Mutations in a minibinder against a PqqD family protein

The starting design is a 90-residue minibinder that lays its first helix and first strand against a PqqD family protein from an uncultured Desulfovibrio species. All structures and outcomes here are computed predictions, not measurements, and real binding may differ.

Target sequence: MPGYVLNGEKMLCDVIDGIALVIDTQISTYYGLNAWGTAVLECLLRGAATEDVCDRLTAIPDAPANMADRLDAFVERLLAFEILVEGGATAADVTLDPELGRREGFRLMVDCYSDVTASPLPAPAAAVSA

Starting binder sequence: SSFFYLKLYIMLQVFKENVLEGPYKDGKRWKINMKKGDSVIIERKSDTTYEITFDDGTTDEFIVTKLKDGRYEFRFKKMGRVFVNFNLNR

Target residues are labelled as such, and all others belong to the binder. Along the helix, Phe3, Leu6, Tyr9, Ile10 and Val14 cover a largely hydrophobic surface that includes target Leu21, Ile23, Tyr30 and Val116. In the strand, Arg29, Lys31 and Asn33 form backbone hydrogen bonds with target Leu121, Ser119 and Thr117, respectively.

Round 1 changes Val19 to Leu in the helix and Phe86 to Met in a loop, and the design comes out ahead in the prediction. Phe86 only grazes the target, and neither new residue makes a lasting contact. The pose shifts, bringing Phe3 against target Asp14 and Val15, but the mutated sites offer no direct explanation. Both mutations enter the reference, the best design so far, on which each round builds.

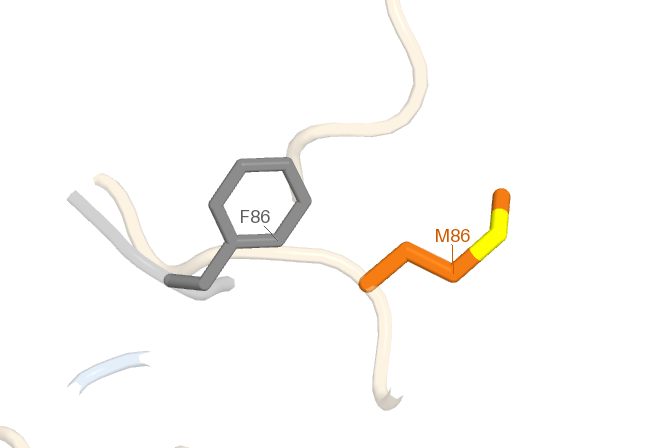
Phe86 to Met, with the old binder laid onto the new pose, the old side chain gray and the new one orange; target residues, blue in close-ups, are too distant to draw. Only one of the repeated predictions is pictured each time, with dashes for its possible hydrogen bonds; the text follows the consensus of the predictions, so the two can differ.

Round 2 tries Gln13 to Asn in the helix and Lys35 to Ala in a loop. Computed binding goes down sharply. The shorter amide loses Gln13's hydrogen bond to the backbone of target Thr25. Ala35 finds target Tyr30 and Tyr113 but leaves target Asp115, where lysine's positive charge may have helped.

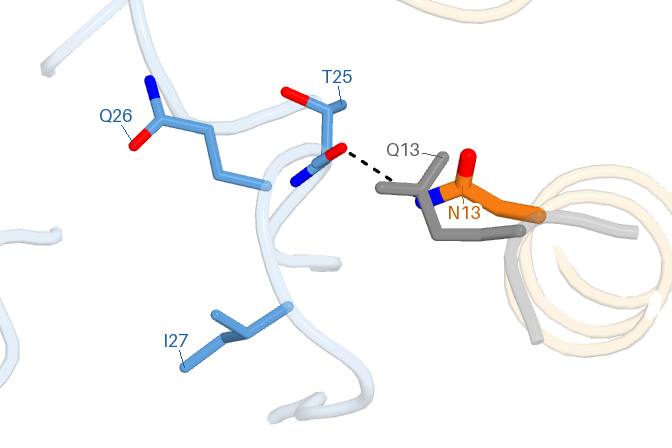
Gln13 to Asn beside target Thr25, Gln26 and Ile27.

With Arg29 to Trp and Trp30 to Phe in the first strand, round 3 is predicted to bind far more weakly. Trp29 keeps the backbone pairing but lacks arginine's hydrogen bond to the backbone of target Pro122, while position 30 moves from target Ser119 to target Pro120. The binder adopts a different pose, suggesting that these side chains help set its orientation.

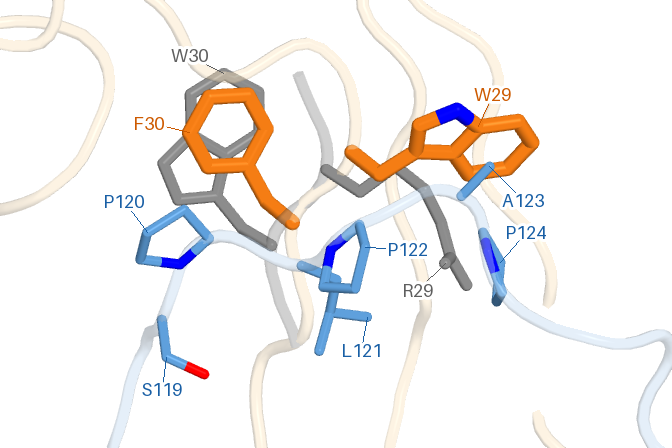
Arg29 to Trp and Trp30 to Phe along target Ser119 through Pro124, with the old binder laid onto the new pose.

Round 4 pairs Leu6 to Val in the helix with Arg90 to Tyr at the chain's end, and comes out behind in the prediction. Leu6 reaches target Cys13, Asp14, Leu21 and Ile23, whereas valine, in a shifted pose, meets only target Ile19. Its shorter reach is a plausible cause, since neither residue at position 90 holds a steady contact.

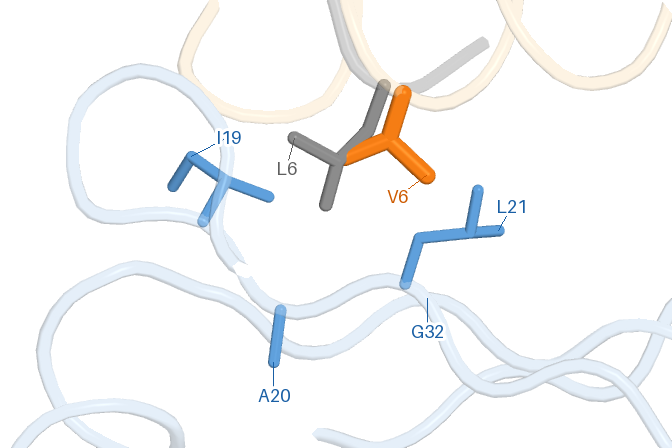
Leu6 to Val near target Ile19, Ala20, Leu21 and Gly32, with the old binder superimposed on the new pose.

In round 5, Phe3 to Leu in the helix accompanies Lys36 to Asn in a loop, and computed binding drops steeply. The phenyl ring covers a broad patch including target Ile16, Ile19 and Leu21, while leucine merely brushes target Tyr113. Asn36 gives up lysine's contact with that tyrosine, and the pose shifts. Either loss could matter.

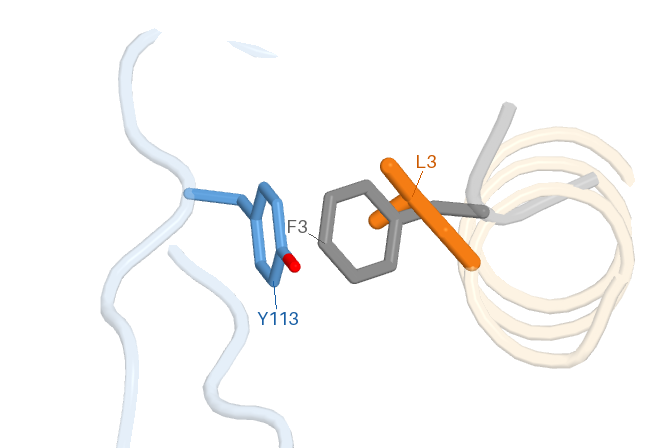
Phe3 to Leu near target Tyr113, with the old binder laid onto the new pose.

Round 6 makes Val14 to Ser in the helix and Arg29 to Glu in the strand. It falls far behind in the prediction. Small, polar serine only skims target Val116 and Thr117, where valine sits snugly. Glu29 stays paired with target Leu121 but loses target Pro122 and Pro124. The pose shifts, perhaps because helix and strand loosen together.

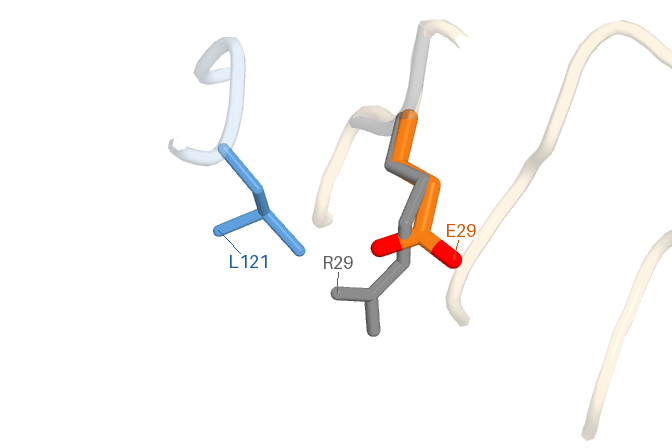
Arg29 to Glu beside target Leu121, with the old binder superimposed on the new pose.

Round 7 combines Ile10 to Arg, Val14 to Ile, Asn33 to Gly and Lys35 to Gln, and is predicted to bind much more weakly. No reliable placement emerges, so the new contacts are unknown. Arginine may be too long and charged for Ile10's site against target Tyr30 and Val116, and glycine may loosen the paired strand.

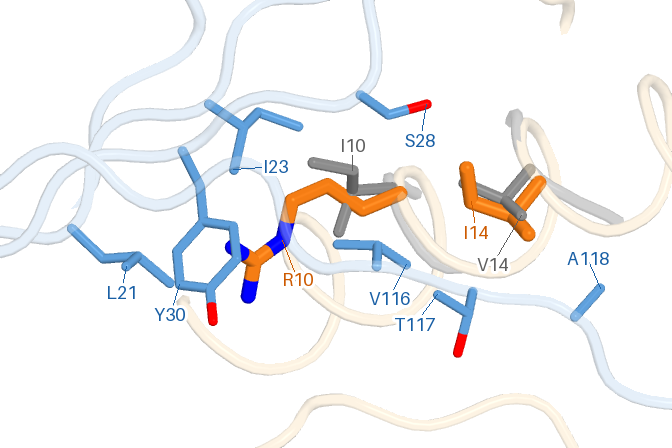
Ile10 to Arg and Val14 to Ile near target Leu21, Tyr30, Val116 and Thr117, with the variant laid onto the earlier pose.

Round 8 brings Lys16 to Ser and Leu19 back to Val in the helix, Glu51 to Lys in the third strand, and Met79 to Leu in a loop. Computed binding goes up. None of these positions holds a steady target contact before or after, so the effect is presumably indirect. As the pose shifts, Leu6 gains target Gly32, and Tyr9 hydrogen bonds to target Asp14 and rests on target Ile16, both of which Phe3 leaves. All four mutations are carried forward.

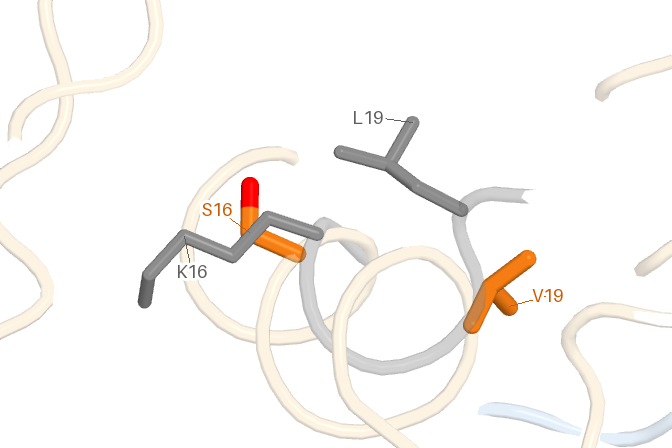
Leu19 to Val and Lys16 to Ser, with the old binder laid onto the new pose and no target residue near enough to draw.

Round 9, Ile10 to Met in the helix with Ile32 to Leu in the strand, comes out behind the new reference in the prediction. Methionine keeps target Leu21, Tyr30 and Tyr113 but loses target Val116, while position 32 stays on target Ala118. Branched isoleucine may fill the site at position 10 better than a flexible chain.

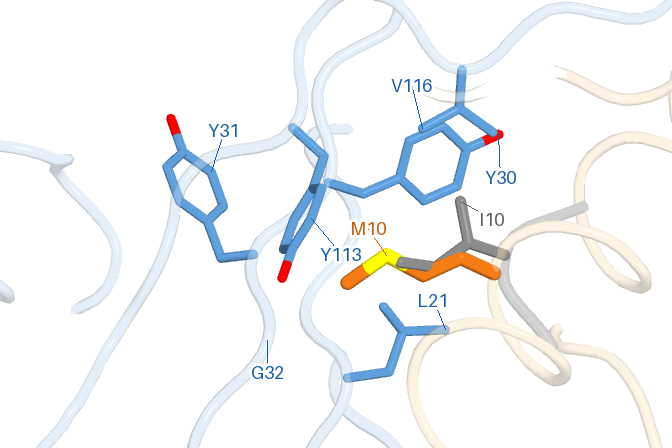
Ile10 to Met among target Leu21, Tyr30, Tyr113 and Val116.

Round 10 makes Ile10 to Arg and Glu17 to Ile, both in the helix, and computed binding goes far down. The binder cannot be placed with confidence. Isoleucine cannot replace Glu17's hydrogen bond to target Tyr30. Still, both Arg10 variants lack a reliable pose, suggesting that this hydrophobic site tolerates charge poorly.

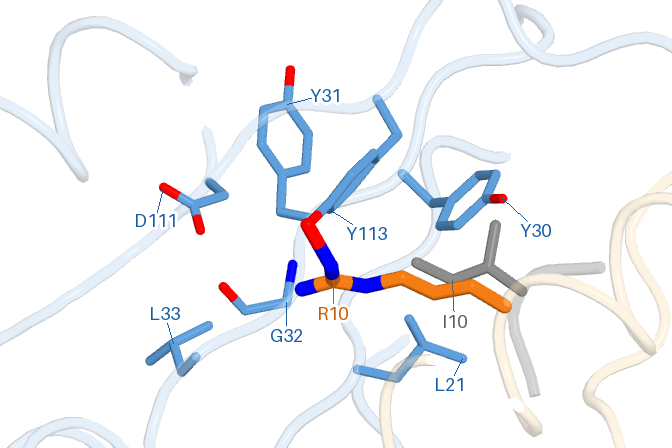
Ile10 to Arg near target Leu21, Tyr30, Asp111 and Tyr113.

Val14 to Gly, Lys31 to Gly, Ile41 to Val and Arg90 to Leu make up round 11, which is predicted to bind far more weakly. Gly14 loses valine's packing against target Tyr30, Val116 and Thr117. Gly31 keeps its backbone bond but no longer covers target Leu121, which Val41 still touches, and Leu90 hardly reaches the target. The glycines probably leave gaps and make helix and strand more flexible.

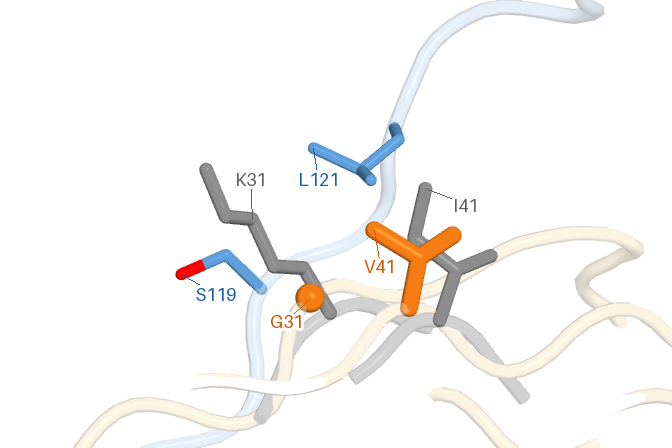
Lys31 to Gly and Ile41 to Val beside target Ser119 and Leu121.

Round 12 tests two loop mutations, Tyr24 to Phe and Arg90 to Gln, and computed binding is essentially unchanged. Phe24 keeps target Pro120 and adds target Ala118, so the hydroxyl appears dispensable. Position 90 has little contact to lose in this pose. The reference stays as it is.

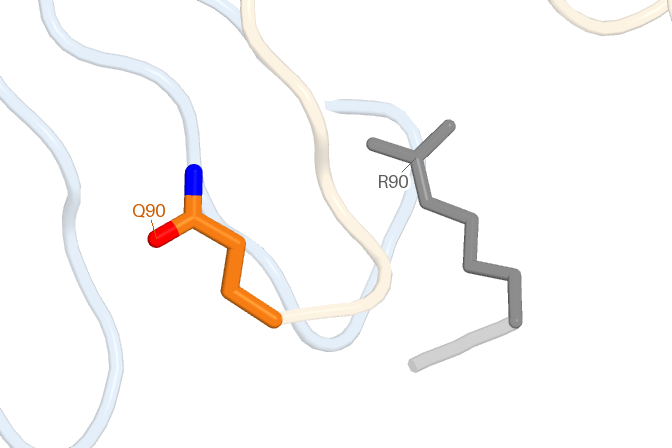
Arg90 to Gln, with the old binder laid onto the new pose and no target residue within drawing range.

Round 13 changes Lys31 to Glu in the strand and Met86 back to Phe in its loop. The design is predicted to bind more tightly. Glu31 keeps lysine's contacts despite the reversed charge, while Phe86 settles against target Leu12, Asp14 and Ile23, where methionine has no steady hold. That packing may outweigh the hydrogen bonds lost by Tyr9 and Glu17. Any benefit from the ring seems to depend on the pose, since it scarcely reaches the target in the starting design. Both mutations join the reference.

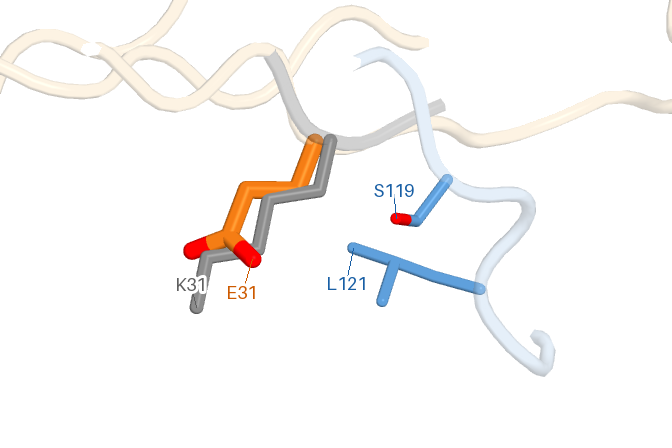
Lys31 to Glu beside target Ser119 and Leu121.

In round 14, with Arg29 to Ala and Glu31 to Gly, computed binding goes down. The strand's backbone pairing survives, but both positions lose their packing against target Leu121, and arginine's contacts with target Pro122 and Pro124 disappear. The side chains seem to add something that pairing alone cannot supply.

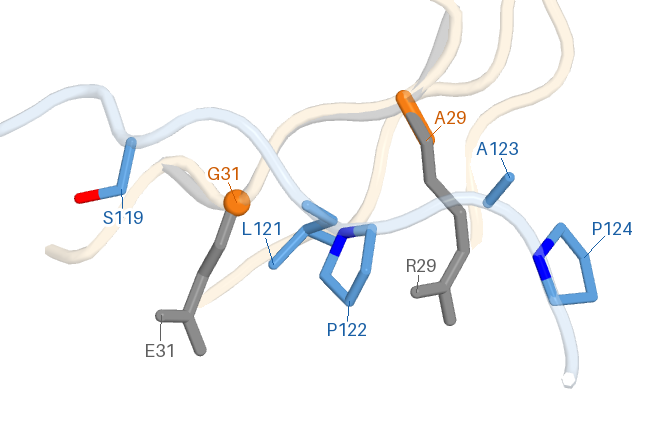
Arg29 to Ala and Glu31 to Gly near target Ser119, Leu121, Pro122 and Pro124.

Round 15 introduces Glu31 to Asp, Met34 to Tyr, Ile41 to Phe and Arg90 to Ala, and comes out far behind in the prediction. In this reference Arg90 hydrogen bonds to target Ser28 and Tyr30 and to the backbone of target Asp24 and Ile27, and alanine loses all of that. Tyr34 also loses target Tyr113 as the pose shifts. These losses are the likelier causes, as positions 31 and 41 keep their partners.

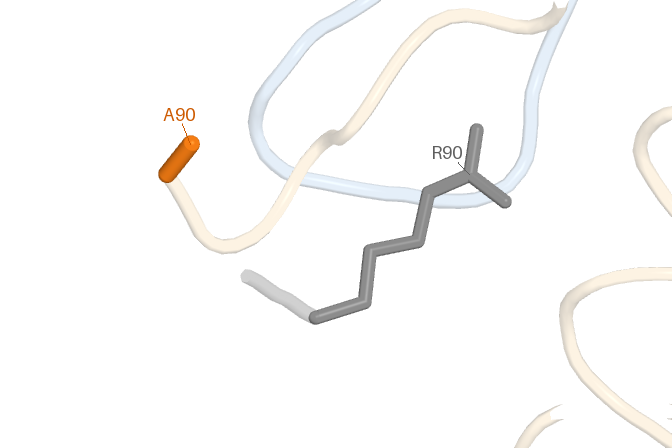
Arg90 to Ala, with the old binder superimposed on the new pose and no target residue close enough to show.

Round 16 takes Phe3 to Val and Lys35 to Tyr, and is predicted to bind much more weakly. Phe3 now lies against target Leu33 and Asn34, which valine seems too short to reach. Uncharged Tyr35 only grazes target Ser114 and Asp115, so the lysine's contact with the aspartate is lost, as in round 2.

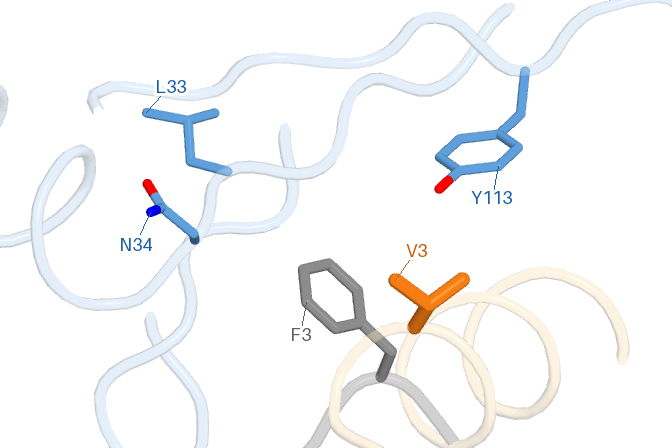
Phe3 to Val near target Leu33, Asn34 and Tyr113.

For round 17 the strand receives Glu31 to Leu and Met34 to Phe, and computed binding falls sharply. Leu31 preserves the old contacts. Phe34 keeps target Val116 but loses target Tyr113, as do Leu6 and Lys7. Together with round 15, this suggests that a rigid ring fits here less well than flexible methionine.

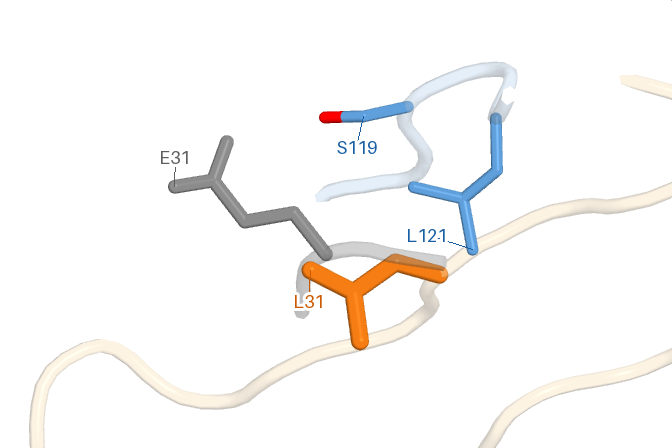
Glu31 to Leu beside target Ser119 and Leu121.

Round 18, Phe3 to Tyr with Glu31 to Arg, lands far behind in the prediction. Tyr3 leaves target Leu33 and Asn34 for the patch around target Ile16, hydrogen bonding to the backbone of target Ile19. In the shifted pose Leu6 loses target Ile19 and Gly32. Arg31 keeps glutamate's contacts, so the added hydroxyl may be redirecting the helix, though a charge effect remains possible.

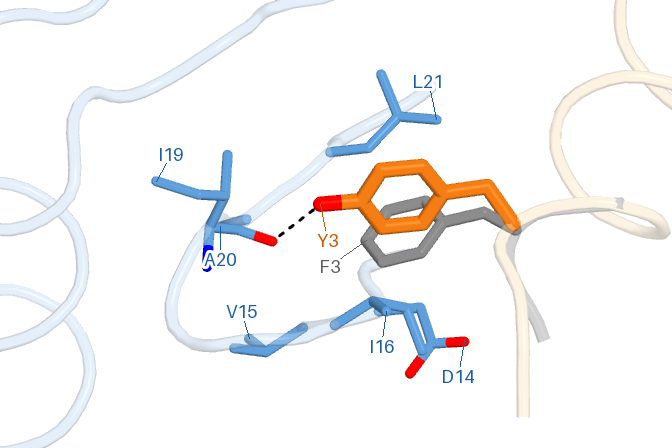
Phe3 to Tyr near target Asp14, Ile16, Ile19 and Leu21, with the old binder laid onto the new pose.

Round 19 puts Leu6 to Phe and Tyr9 to His in the helix, and the design is predicted to bind far more weakly. Both positions keep their partners, and Phe6 adds target Tyr31, so local contacts do not explain the drop. Farther away, Arg90 loses its bonds to the backbone of target Asp24 and Ile27, which may contribute.

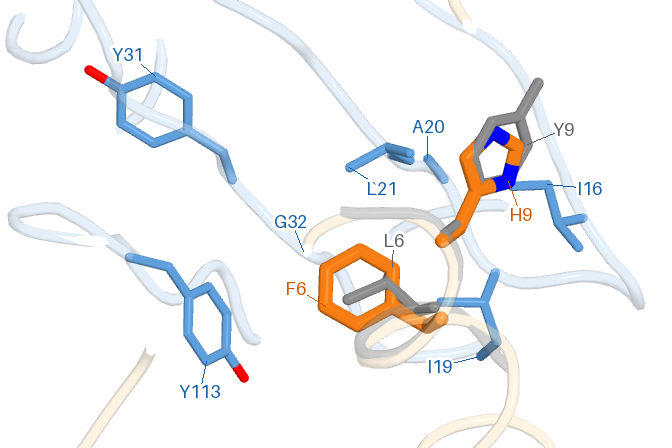
Leu6 to Phe and Tyr9 to His near target Ile16, Leu21, Tyr31 and Tyr113.

The best design overall is that of round 13: SSFFYLKLYIMLQVFSENVLEGPYKDGKRWEINMKKGDSVIIERKSDTTYKITFDDGTTDEFIVTKLKDGRYEFRFKKLGRVFVNFNLNR

It has a confidently modelled interface and is predicted to bind far more tightly than the start. Because the round 1 mutations are both reversed, its net changes are Lys16 to Ser, Lys31 to Glu, Glu51 to Lys and Met79 to Leu. Only position 31 among these touches the target, so much of the gain probably comes from repositioning residues already present.

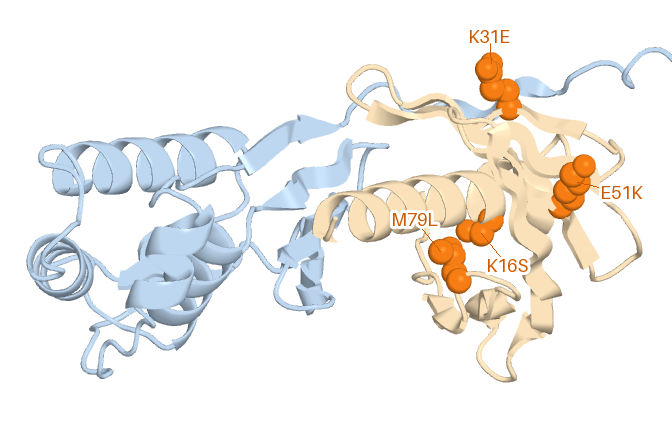
The final complex, with the target pale blue, the binder pale orange and side chains that differ from the start as orange spheres.

Against this target, the predictions favor a hydrophobic helix face over target Leu21, Tyr30, Tyr113 and Val116, with a phenyl ring at position 3, leucine at 6, tyrosine at 9 and compact branched side chains at 10 and 14. Beside it they favor a strand paired with target Thr117 through Leu121, carrying arginine at 29, a side chain able to cover target Leu121 at 31, and flexible methionine at 34, followed by Lys35 near target Asp115. In the final pose, Phe86 and Arg90 extend the interface with packing and hydrogen bonds.

The predictions disfavor arginine at 10, small residues at 3 and 14, rings at 34 and glycine in the paired strand. Since every round changes several residues together, each of these preferences remains an inference.